# Interface mutations in a minibinder against a DUF2380 domain-containing protein

The target was a DUF2380 domain-containing protein from Alistipes.

Target sequence: MKRLLLALAAACSLLTAAAQQTPTYVYGIDFSLARVSGANESDQQFAEAFRRINQLLITEADKYDFARALRQPQLSVDIDPMLQRLDACGYERLRDTKHTATDEEVRAAIASYELEEQEGTGIVLVALLLDKPSAKALYEMVIFDIATREVRCIERVEGHAGGFGLRNFWANTIREVLKTWRREHREPLLP

Starting binder sequence: MTLDEQIEALREQADILYELAAEAHREGSEEAAERYERLNRQFTETEAVLVELSRRQARERAQQ

Structure prediction before any mutation:
């Protein structure tokens, strides 16, 4: 009797713990709403760089460490939906800096994502402005429910640019964003 | 060579190709434009392999 009850309690605890472990996915950097100010490179060069920056999240995950920054050691990085989205982006308004994407526009982008996962927590950085004269980029860190697309967190964060070549210069802003995020957010994301 | 060693070697190769391509692009001459195109293609090919191996490494580590 006692051993059977303890075994059932342990099994329930394991099932409860597994059910409370919400899978978490980082979908990369959404540049489709971005504006670029004061930079001379072509739209095609930026499109190539934006694609390559997302690939760095896979090839240099230790340098662009979302798991560490967000205190979520079990998160996965899946950039494929983002790469497809960016490959379809025409960047027609890339140089139009009269407008910076609003939270409503960012929420609409989140709702429009075509994702393979049906449940869990999604995370994305949405690029708003890449400003060459100040060497800074402005992003929104967005944390959302994958099934409902309900946004749990939408917060503006900056990062400083630096480095050799177009890709590296702007990729550094993401490294800096992650560093700042970890410093300013002392608690892990909840499942 | 182990998967970790292959990835490190490809990272080094990709870094070299990236820097050489970016330098050629900055020079801006007609000769440098041809060199840029060759180096950029080589980088793109190296990057594709590096992405694939990096995904494999991540999957293997998740199963440990």
């Amino acid at each position: 009797m006692k051993r059977l009850l303890l075994a059932l309690a342990a099994a329930c605890s394991l099932l409860t713990a597994a059910a409370q472990q919400t899978p978490t996915y980082v979908y990369g950097i959404d540049f489709s709403l971005a504006r670029v100010s004061g930079a001379n490179e072509s739209d095609q060069q930026f499109a190539e760089a934006f694609r390559r920056i997302n690939q760095l999240l896979i090839t240099e995950a230790d340098k662009y460490d979302f798991a560490r920054a967000l205190r979520q050691p079990q998160l996965s990085v899946d950039i494929d939906p983002m790469l497809q989205r960016l490959d379809a982006c025409g960047y027609e308004r890339l140089r139009d800096t009269k407008h910076t994407a609003t939270d409503e526009e960012v929420r609409a982008a989140i709702a429009s994502y075509e994702l393979e996962e049906q449940e869990g927590t999604g995370i994305v950085l949405v690029a708003l402005l890449l400003d060459k004269p100040s060497a800074k980029a402005l992003y929104e860190m967005v944390i959302f429910d994958i099934a409902t697309r309900e946004v749990r967190c939408i917060e503006r964060v900056e990062g400083h640019a630096g480095g050799f070549g177009l890709r590296n210069f702007w990729a550094n802003t993401i490294r800096e964003v992650l560093k700042t995020w970890r410093r300013e957010h002392r608690e892990p994301l909840l499942p | 060579m182990t998967l970790d060693e292959q990835i490190e070697a490809l990272r080094e190769q990709a870094d070299i190709l990236y820097e050489l391509a970016a330098e050629a692009h900055r020079e801006g001459s007609e000769e440098a434009a041809e060199r840029y195109e060759r180096l950029n293609r080589q980088f793109t090919e190296t990057e594709a392999v590096l992405v694939e191996l990096s995904r494999r490494q991540a999957r293997e580590r998740a199963q440990q």

All structures and binding changes were predicted computationally rather than measured.

## Variant 1

The combined effect of binder mutations His25→Arg, Asn40→Gln and Leu50→Val was far poorer predicted binding than in the starting design, which remained the incumbent. His25 had hydrogen-bonded to target Gln45 and Asn40 to target Glu48 and Arg52, while Leu50 lay against target Thr59. The variant could not be placed reliably. Changes in side-chain length may have spoiled these contacts, but no single mutation could be blamed.

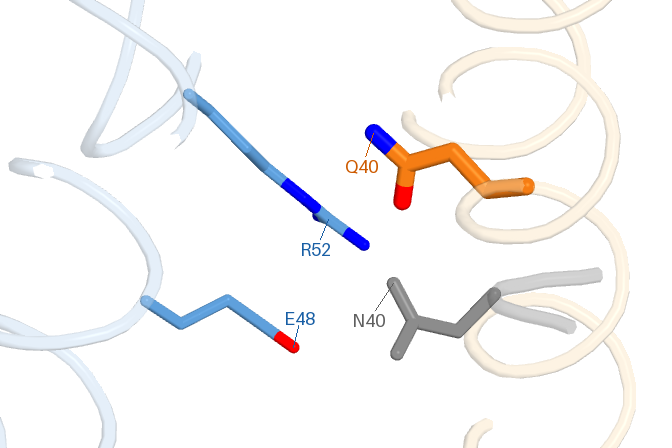
Asn40→Gln overlaid on the incumbent's pose, with the old side chain gray, the new one orange and target Glu48 and Arg52 blue. Dashes in these pictures mark polar contacts in a single prediction; the text counts only contacts that most of the models share.

## Variant 2

Arg55→Tyr made predicted binding much weaker. Arg55, on binder helix 2, had formed a salt bridge with target Asp80. Neutral tyrosine cannot supply that charge pairing, which may explain why no dependable complex emerged.

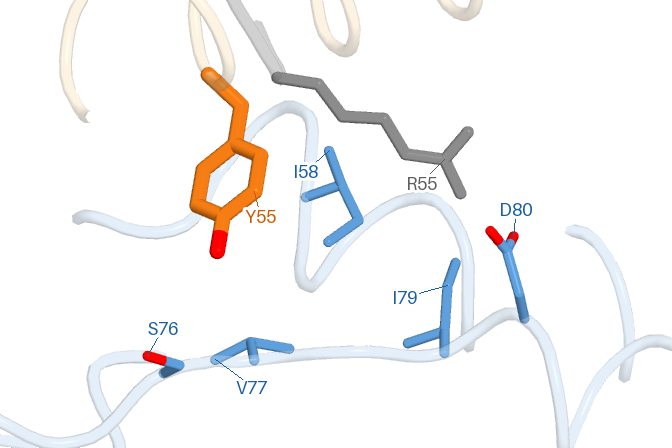
Arg55→Tyr overlaid on the incumbent's pose, near target Ile58, Ile79 and Asp80.

## Variant 3

With Glu47→Leu, recognition of the target was predicted to deteriorate sharply. Glu47 of binder helix 2 had rested against target Gln55, whereas the variant's placement was uncertain. Leucine was perhaps a poor match for polar surroundings that included target Arg52 and Arg167.

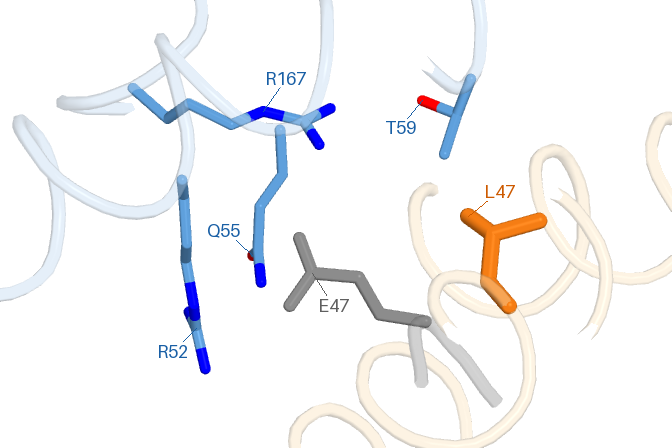
Glu47→Leu overlaid on the incumbent's pose, among target Arg52, Gln55, Thr59 and Arg167.

## Variant 4

When Arg11→Pro, Glu19→Arg and Phe43→Lys were applied to the binder, computed binding went down steeply. Arg11 had hydrogen-bonded to the backbone of target Thr59 and paired with target Asp62. Glu19 had touched target Phe164, and Phe43 target Arg52. No convincing arrangement was found. Proline could have distorted binder helix 1, and lysine could have been repelled by target Arg52, but the effects were not separated.

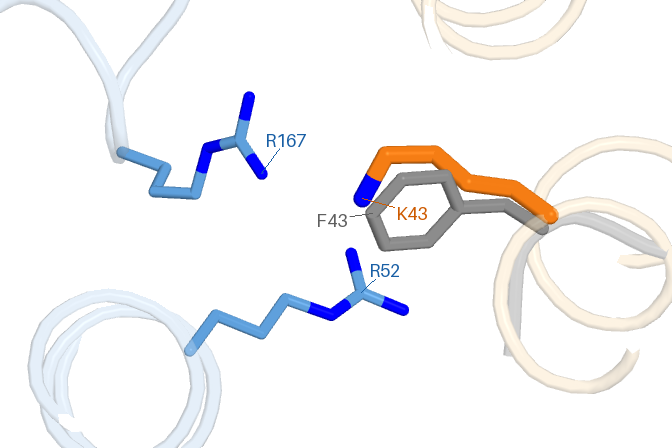
Phe43→Lys overlaid on the incumbent's pose, beside target Arg52 and Arg167.

## Variant 5

With Glu19→Met, association with the target was expected to weaken greatly. Glu19 of binder helix 1 had leaned on Phe164 in a target loop, and the variant had no well-defined binding mode. Methionine usually suits an aromatic neighbour, so the contacts did not explain the loss.

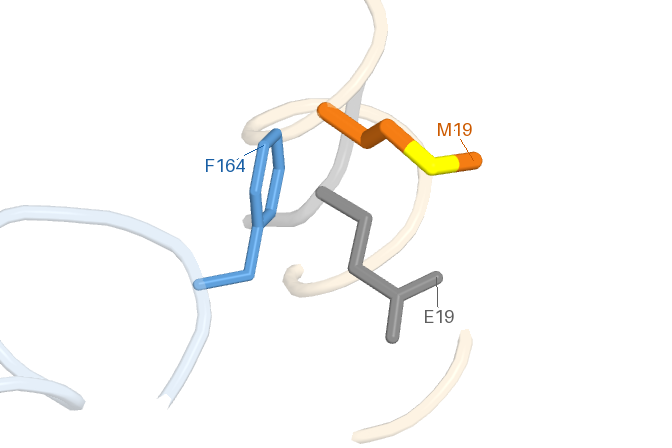
Glu19→Met overlaid on the incumbent's pose, next to target Phe164.

## Variant 6

Tyr18→Pro, Glu47→Asp and Arg55→Tyr on the binder left predicted binding far below the incumbent's. Tyr18 had nestled against target Phe164, Gly165, Arg167 and Asn168, hydrogen-bonding to the backbone of all but the glycine. In the variant's different pose, Pro18 met only target Phe164.

Binder residue 47 exchanged its contact with target Gln55 for a salt bridge to target Arg167. Binder Tyr55 hydrogen-bonded to target Asp80 in place of the former salt bridge and lay against target Gln55, Ile58, Thr59, Ile79 and Leu83. These new contacts apparently could not offset the lost backbone hydrogen bonds or the likely cost of a proline within a helix.

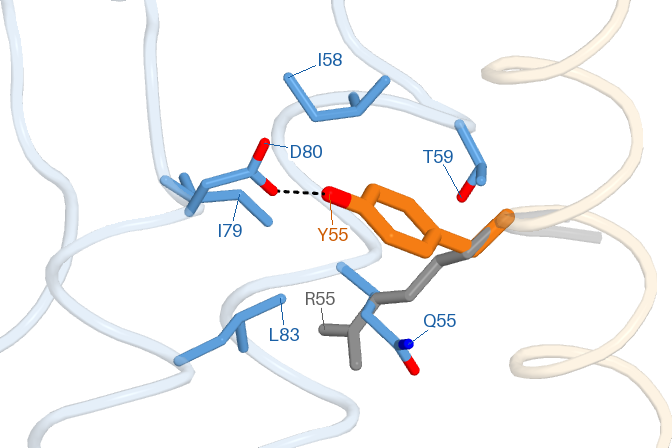
Arg55→Tyr with the old binder overlaid on the new pose, among target Gln55, Ile58, Thr59, Ile79, Asp80 and Leu83.

## Variant 7

The net result of Arg11→Met, Asn40→Asp and Val51→His was much poorer modelled binding. In the incumbent, Arg11 had engaged target Thr59 and Asp62, Asn40 target Glu48 and Arg52, and Val51 target Gln55 and Thr59. The variant did not dock convincingly. A lost salt bridge, a new carboxylate beside target Glu48 and crowding by histidine were all plausible causes.

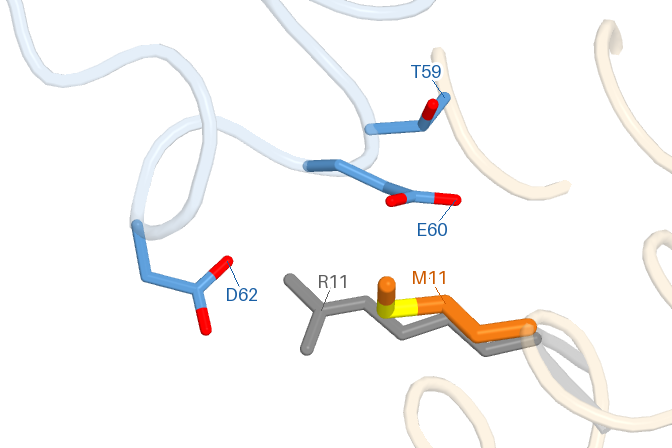
Arg11→Met overlaid on the incumbent's pose, near target Thr59, Glu60 and Asp62.

## Variant 8

Glu19→Met, Ala22→Ser and Tyr36→Arg together made predicted binding stronger, and all three were carried forward in the new incumbent. Binder Met19 and Ser22 lay against target Phe164, as their predecessors had, and binder Glu23 now joined them. On binder helix 2, Tyr36 had only grazed target Glu48, and Arg36 found no consistent partner.

Fuller packing around target Phe164 may have helped, although no individual mutation could be credited. Glu19→Met alone had been strongly unfavourable in variant 5, so the accompanying changes evidently mattered.

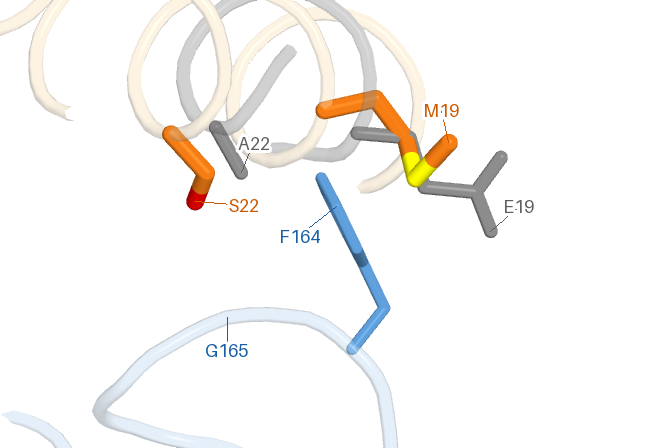
Ala22→Ser and Glu19→Met beside target Phe164 and Gly165.

## Variant 9

After Tyr18→Phe, recognition of the target was predicted to deteriorate severely. In the incumbent, Tyr18 had both packed against target Phe164, Gly165, Arg167 and Asn168 and hydrogen-bonded to their backbone. Removing only its hydroxyl left the complex poorly defined, suggesting that this site needed a hydrogen-bonding group and that a ring alone was insufficient.

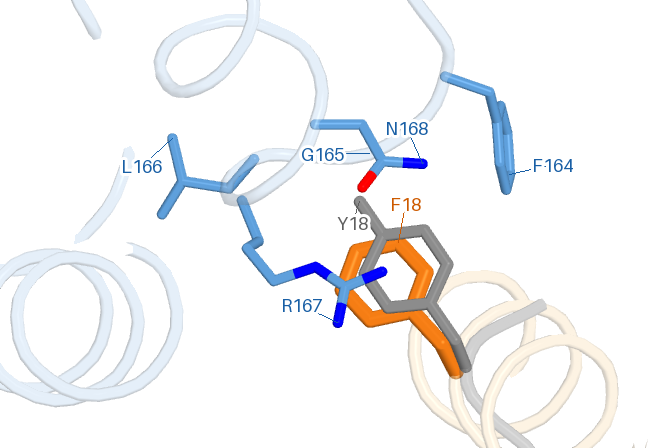
Tyr18→Phe overlaid on the incumbent's pose, facing target Phe164 through Asn168.

## Variant 10

Once Leu50→Asn, Ser54→Phe and Arg55→Trp were applied to the binder, computed binding dropped markedly. The original helix 2 residues had contacted target Thr59, Ile58 and Asp80, respectively, and no reliable interface replaced theirs. The variant made a nonpolar contact polar, added bulky rings and removed a charge, any of which could have been responsible.

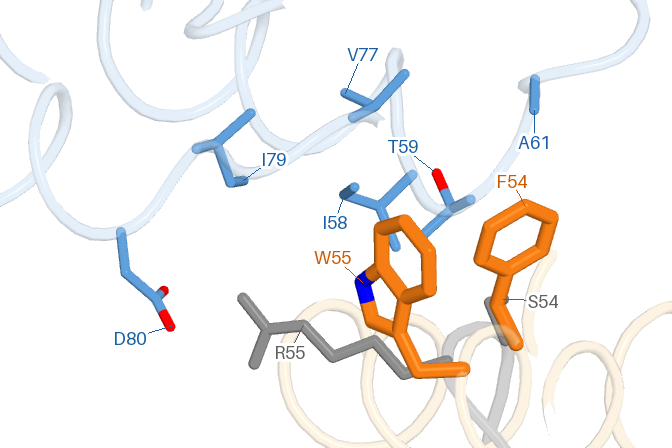
Arg55→Trp and Ser54→Phe overlaid on the incumbent's pose, near target Ile58, Thr59, Ile79 and Asp80.

## Variant 11

When Tyr18→Ala, Arg26→Ala and Arg55→Lys were introduced, the binder's hold on the target was expected to weaken greatly. Tyr18 had bonded to the target backbone around Arg167, Arg26 had touched target Phe164, and Arg55 had paired with target Asp80. The variant's position was unresolved. Lysine preserved the charge, so the truncations were natural suspects, but they were not tested separately.

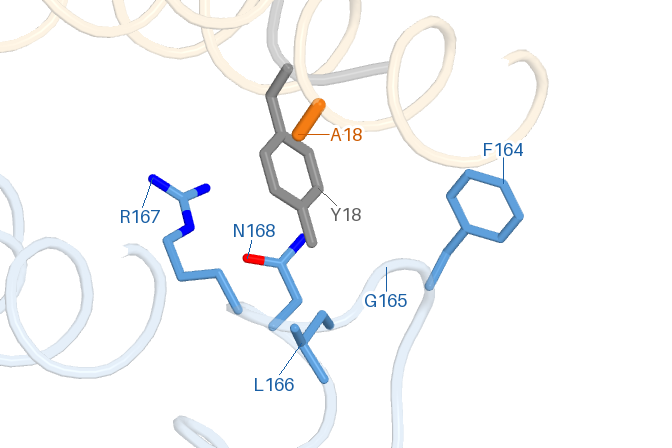
Tyr18→Ala facing target Phe164 through Asn168.

## Variant 12

Met19→Gln, Glu23→Lys and Leu50→Phe on the binder put modelled binding far below the incumbent's. Met19 and Glu23 had flanked target Phe164, and Leu50 had rested on target Thr59. With no trustworthy structure for the variant, altered polarity and charge on binder helix 1 could not be distinguished from crowding on helix 2.

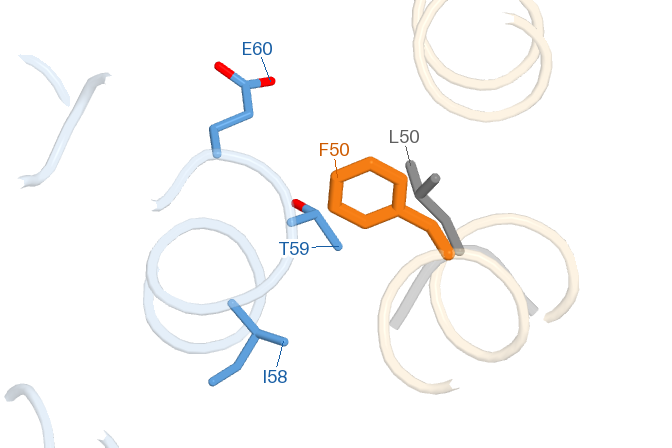
Leu50→Phe overlaid on the incumbent's pose, near target Ile58, Thr59 and Glu60.

## Variant 13

The outcome of Ser22→Tyr was far poorer predicted binding. Binder Ser22 had touched target Phe164, and tyrosine reached target Gly165 as well. Binder Arg11 regained its salt bridge with target Asp62, and binder Tyr18 added a hydrogen bond to the backbone of target Leu166. However, binder Tyr18, Glu23 and Arg26 all lost their packing against target Phe164. The large ring probably made its own contacts at its neighbours' expense.

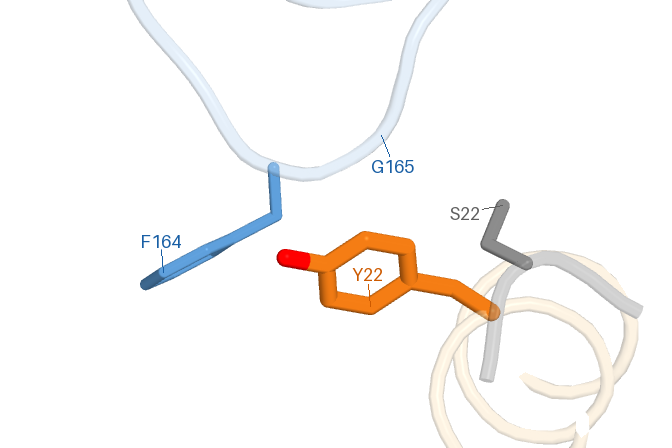
Ser22→Tyr beside target Phe164 and Gly165.

## Variant 14

Asn40→Tyr, Val51→Gln and Arg55→Trp made computed binding much weaker. Along binder helix 2, Asn40 had hydrogen-bonded to target Glu48 and Arg52, Val51 had sat against target Gln55 and Thr59, and Arg55 had paired with target Asp80. No credible docking resulted. Every replacement was larger, so crowding may have compounded the loss of the salt bridge.

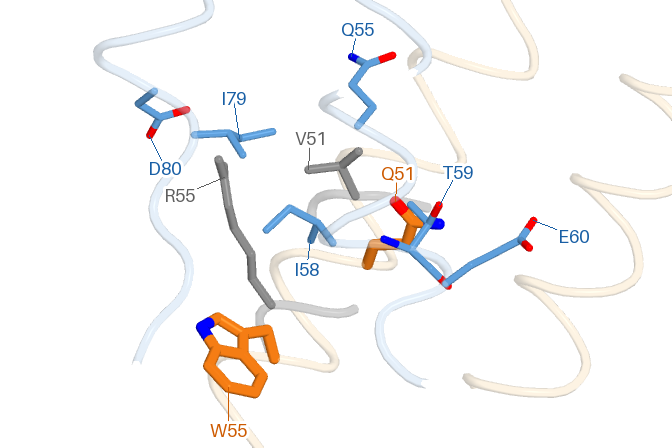
Arg55→Trp and Val51→Gln overlaid on the incumbent's pose, near target Gln55, Ile58, Thr59 and Asp80.

## Variant 15

With Tyr18→Asp, recognition of the target was predicted to improve, and the mutation was carried forward in the new incumbent. Binder Asp18 gave up tyrosine's contacts with target Phe164, but lay against target Gly165 and Arg167 and hydrogen-bonded to the backbone of target Leu166, Arg167 and Asn168. Those last residues begin a helix, where exposed backbone NH groups generally welcome a carboxylate. Aspartate plausibly capped this helix, consistent with the need for hydrogen bonding suggested by variant 9.

Binder Asp15 also gained a salt bridge with target Arg167, while binder Arg11 came against target Glu60 and paired with target Asp62. The polar gains apparently outweighed the loss of packing on target Phe164 by binder Ser22, Glu23 and Arg26.

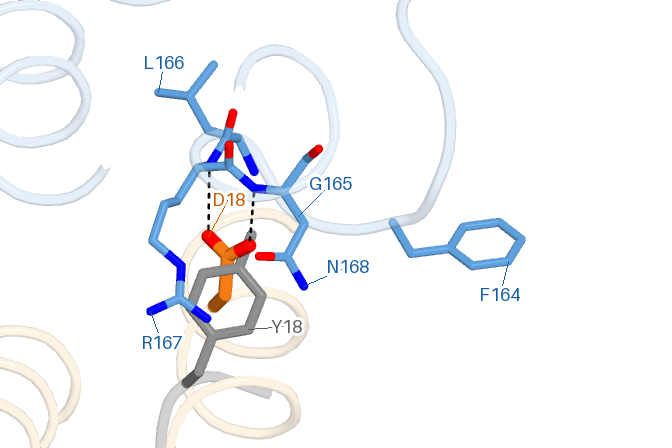
Tyr18→Asp facing target Phe164, Gly165, Leu166, Arg167 and Asn168.

## Variant 16

When Arg36→Asp was applied to the binder, predicted binding fell sharply. Although Arg36 had lacked a steady partner when introduced, in the current incumbent it lay against target Gln45 and formed a salt bridge with target Glu48. The variant could not be positioned with confidence, probably because the charge reversal turned attraction into repulsion.

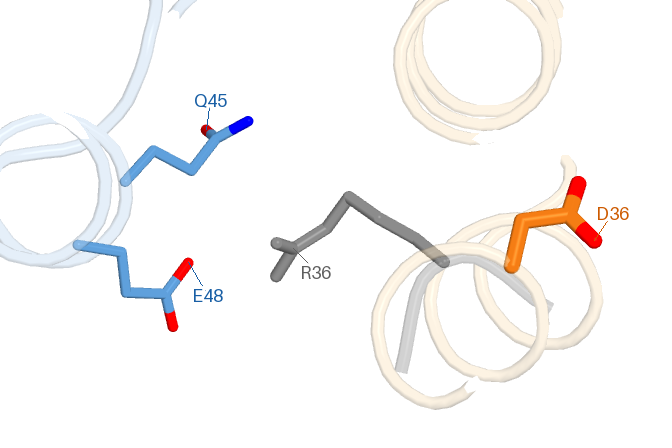
Arg36→Asp overlaid on the incumbent's pose, beside target Gln45 and Glu48.

## Variant 17

With Ala14→Gly, Phe43→Tyr and Leu50→Glu on the binder, association was expected to weaken drastically. Ala14 had just brushed target Arg167, Phe43 had lain against target Arg52 and Arg167, and Leu50 against target Thr59. No clear binding mode remained. Glycine may have destabilised binder helix 1, or the added hydroxyl and carboxylate may have disturbed packing.

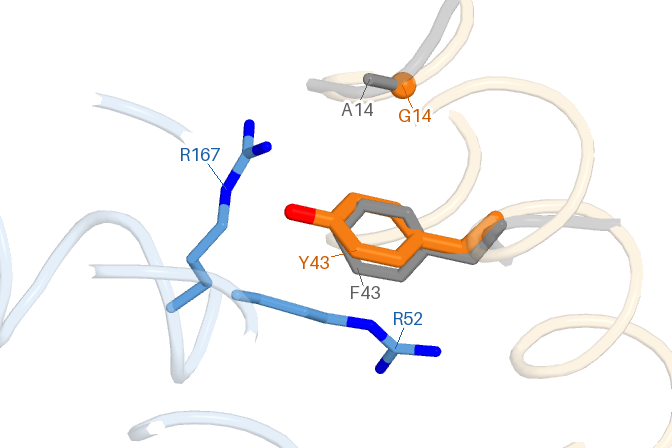
Phe43→Tyr and Ala14→Gly overlaid on the incumbent's pose, near target Arg52 and Arg167.

## Final design and target preferences

The best design was variant 15, which carried Tyr18→Asp, Glu19→Met, Ala22→Ser and Tyr36→Arg. Its interface was modelled with confidence, and its predicted binding was far better than the starting design's.

Final binder sequence: MTLDEQIEALREQADILDMLASEAHREGSEEAAERRERLNRQFTETEAVLVELSRRQARERAQQ

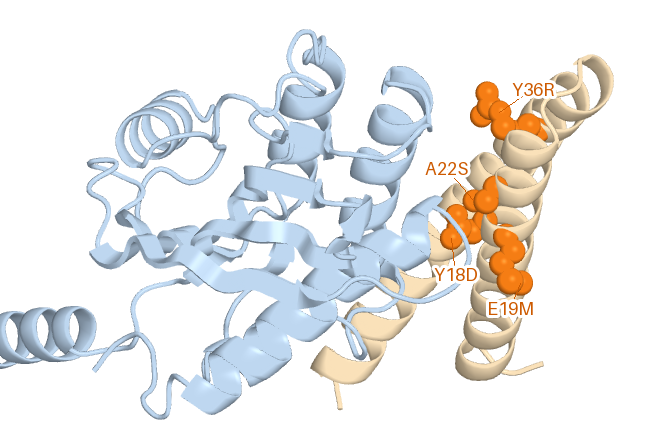
The final complex, with the target pale blue, the binder pale orange and side chains that differ from the start as orange spheres.

On binder helix 1, the predictions favoured a hydrogen-bonding side chain at position 18, with aspartate the best of those tried, facing the backbone of target Leu166 to Asn168. A small residue suited position 22, where serine hydrogen-bonded to the backbone of target Leu166. Met19 lay against target Phe164, though it was accepted only alongside other changes. Arg11 paired with target Asp62, His25 hydrogen-bonded to target Asn40 and Gln45, and Asp15 paired with target Arg167 despite lying near the like charge of target Glu60.

On binder helix 2, the predictions favoured complementary charges: Arg36 for target Glu48, Glu47 for target Arg52 and Arg55 for target Asp80. Binder Asn40 and Thr44 supplied hydrogen bonds to target Arg52. Packing came from binder Phe43 on target Arg52 and Arg167, binder Leu50 and Val51 on target Thr59, and binder Ser54 on target Ile58, although none of these was varied alone.

The single mutations argued most directly against phenylalanine at binder position 18, tyrosine at 22 or 55, aspartate at 36 and leucine at 47. Helical prolines and other bulky replacements fared poorly only in combinations, so the evidence against them was weaker. Overall, the predictions favoured matched charges and hydrogen bonds to exposed target backbone over added aromatic bulk.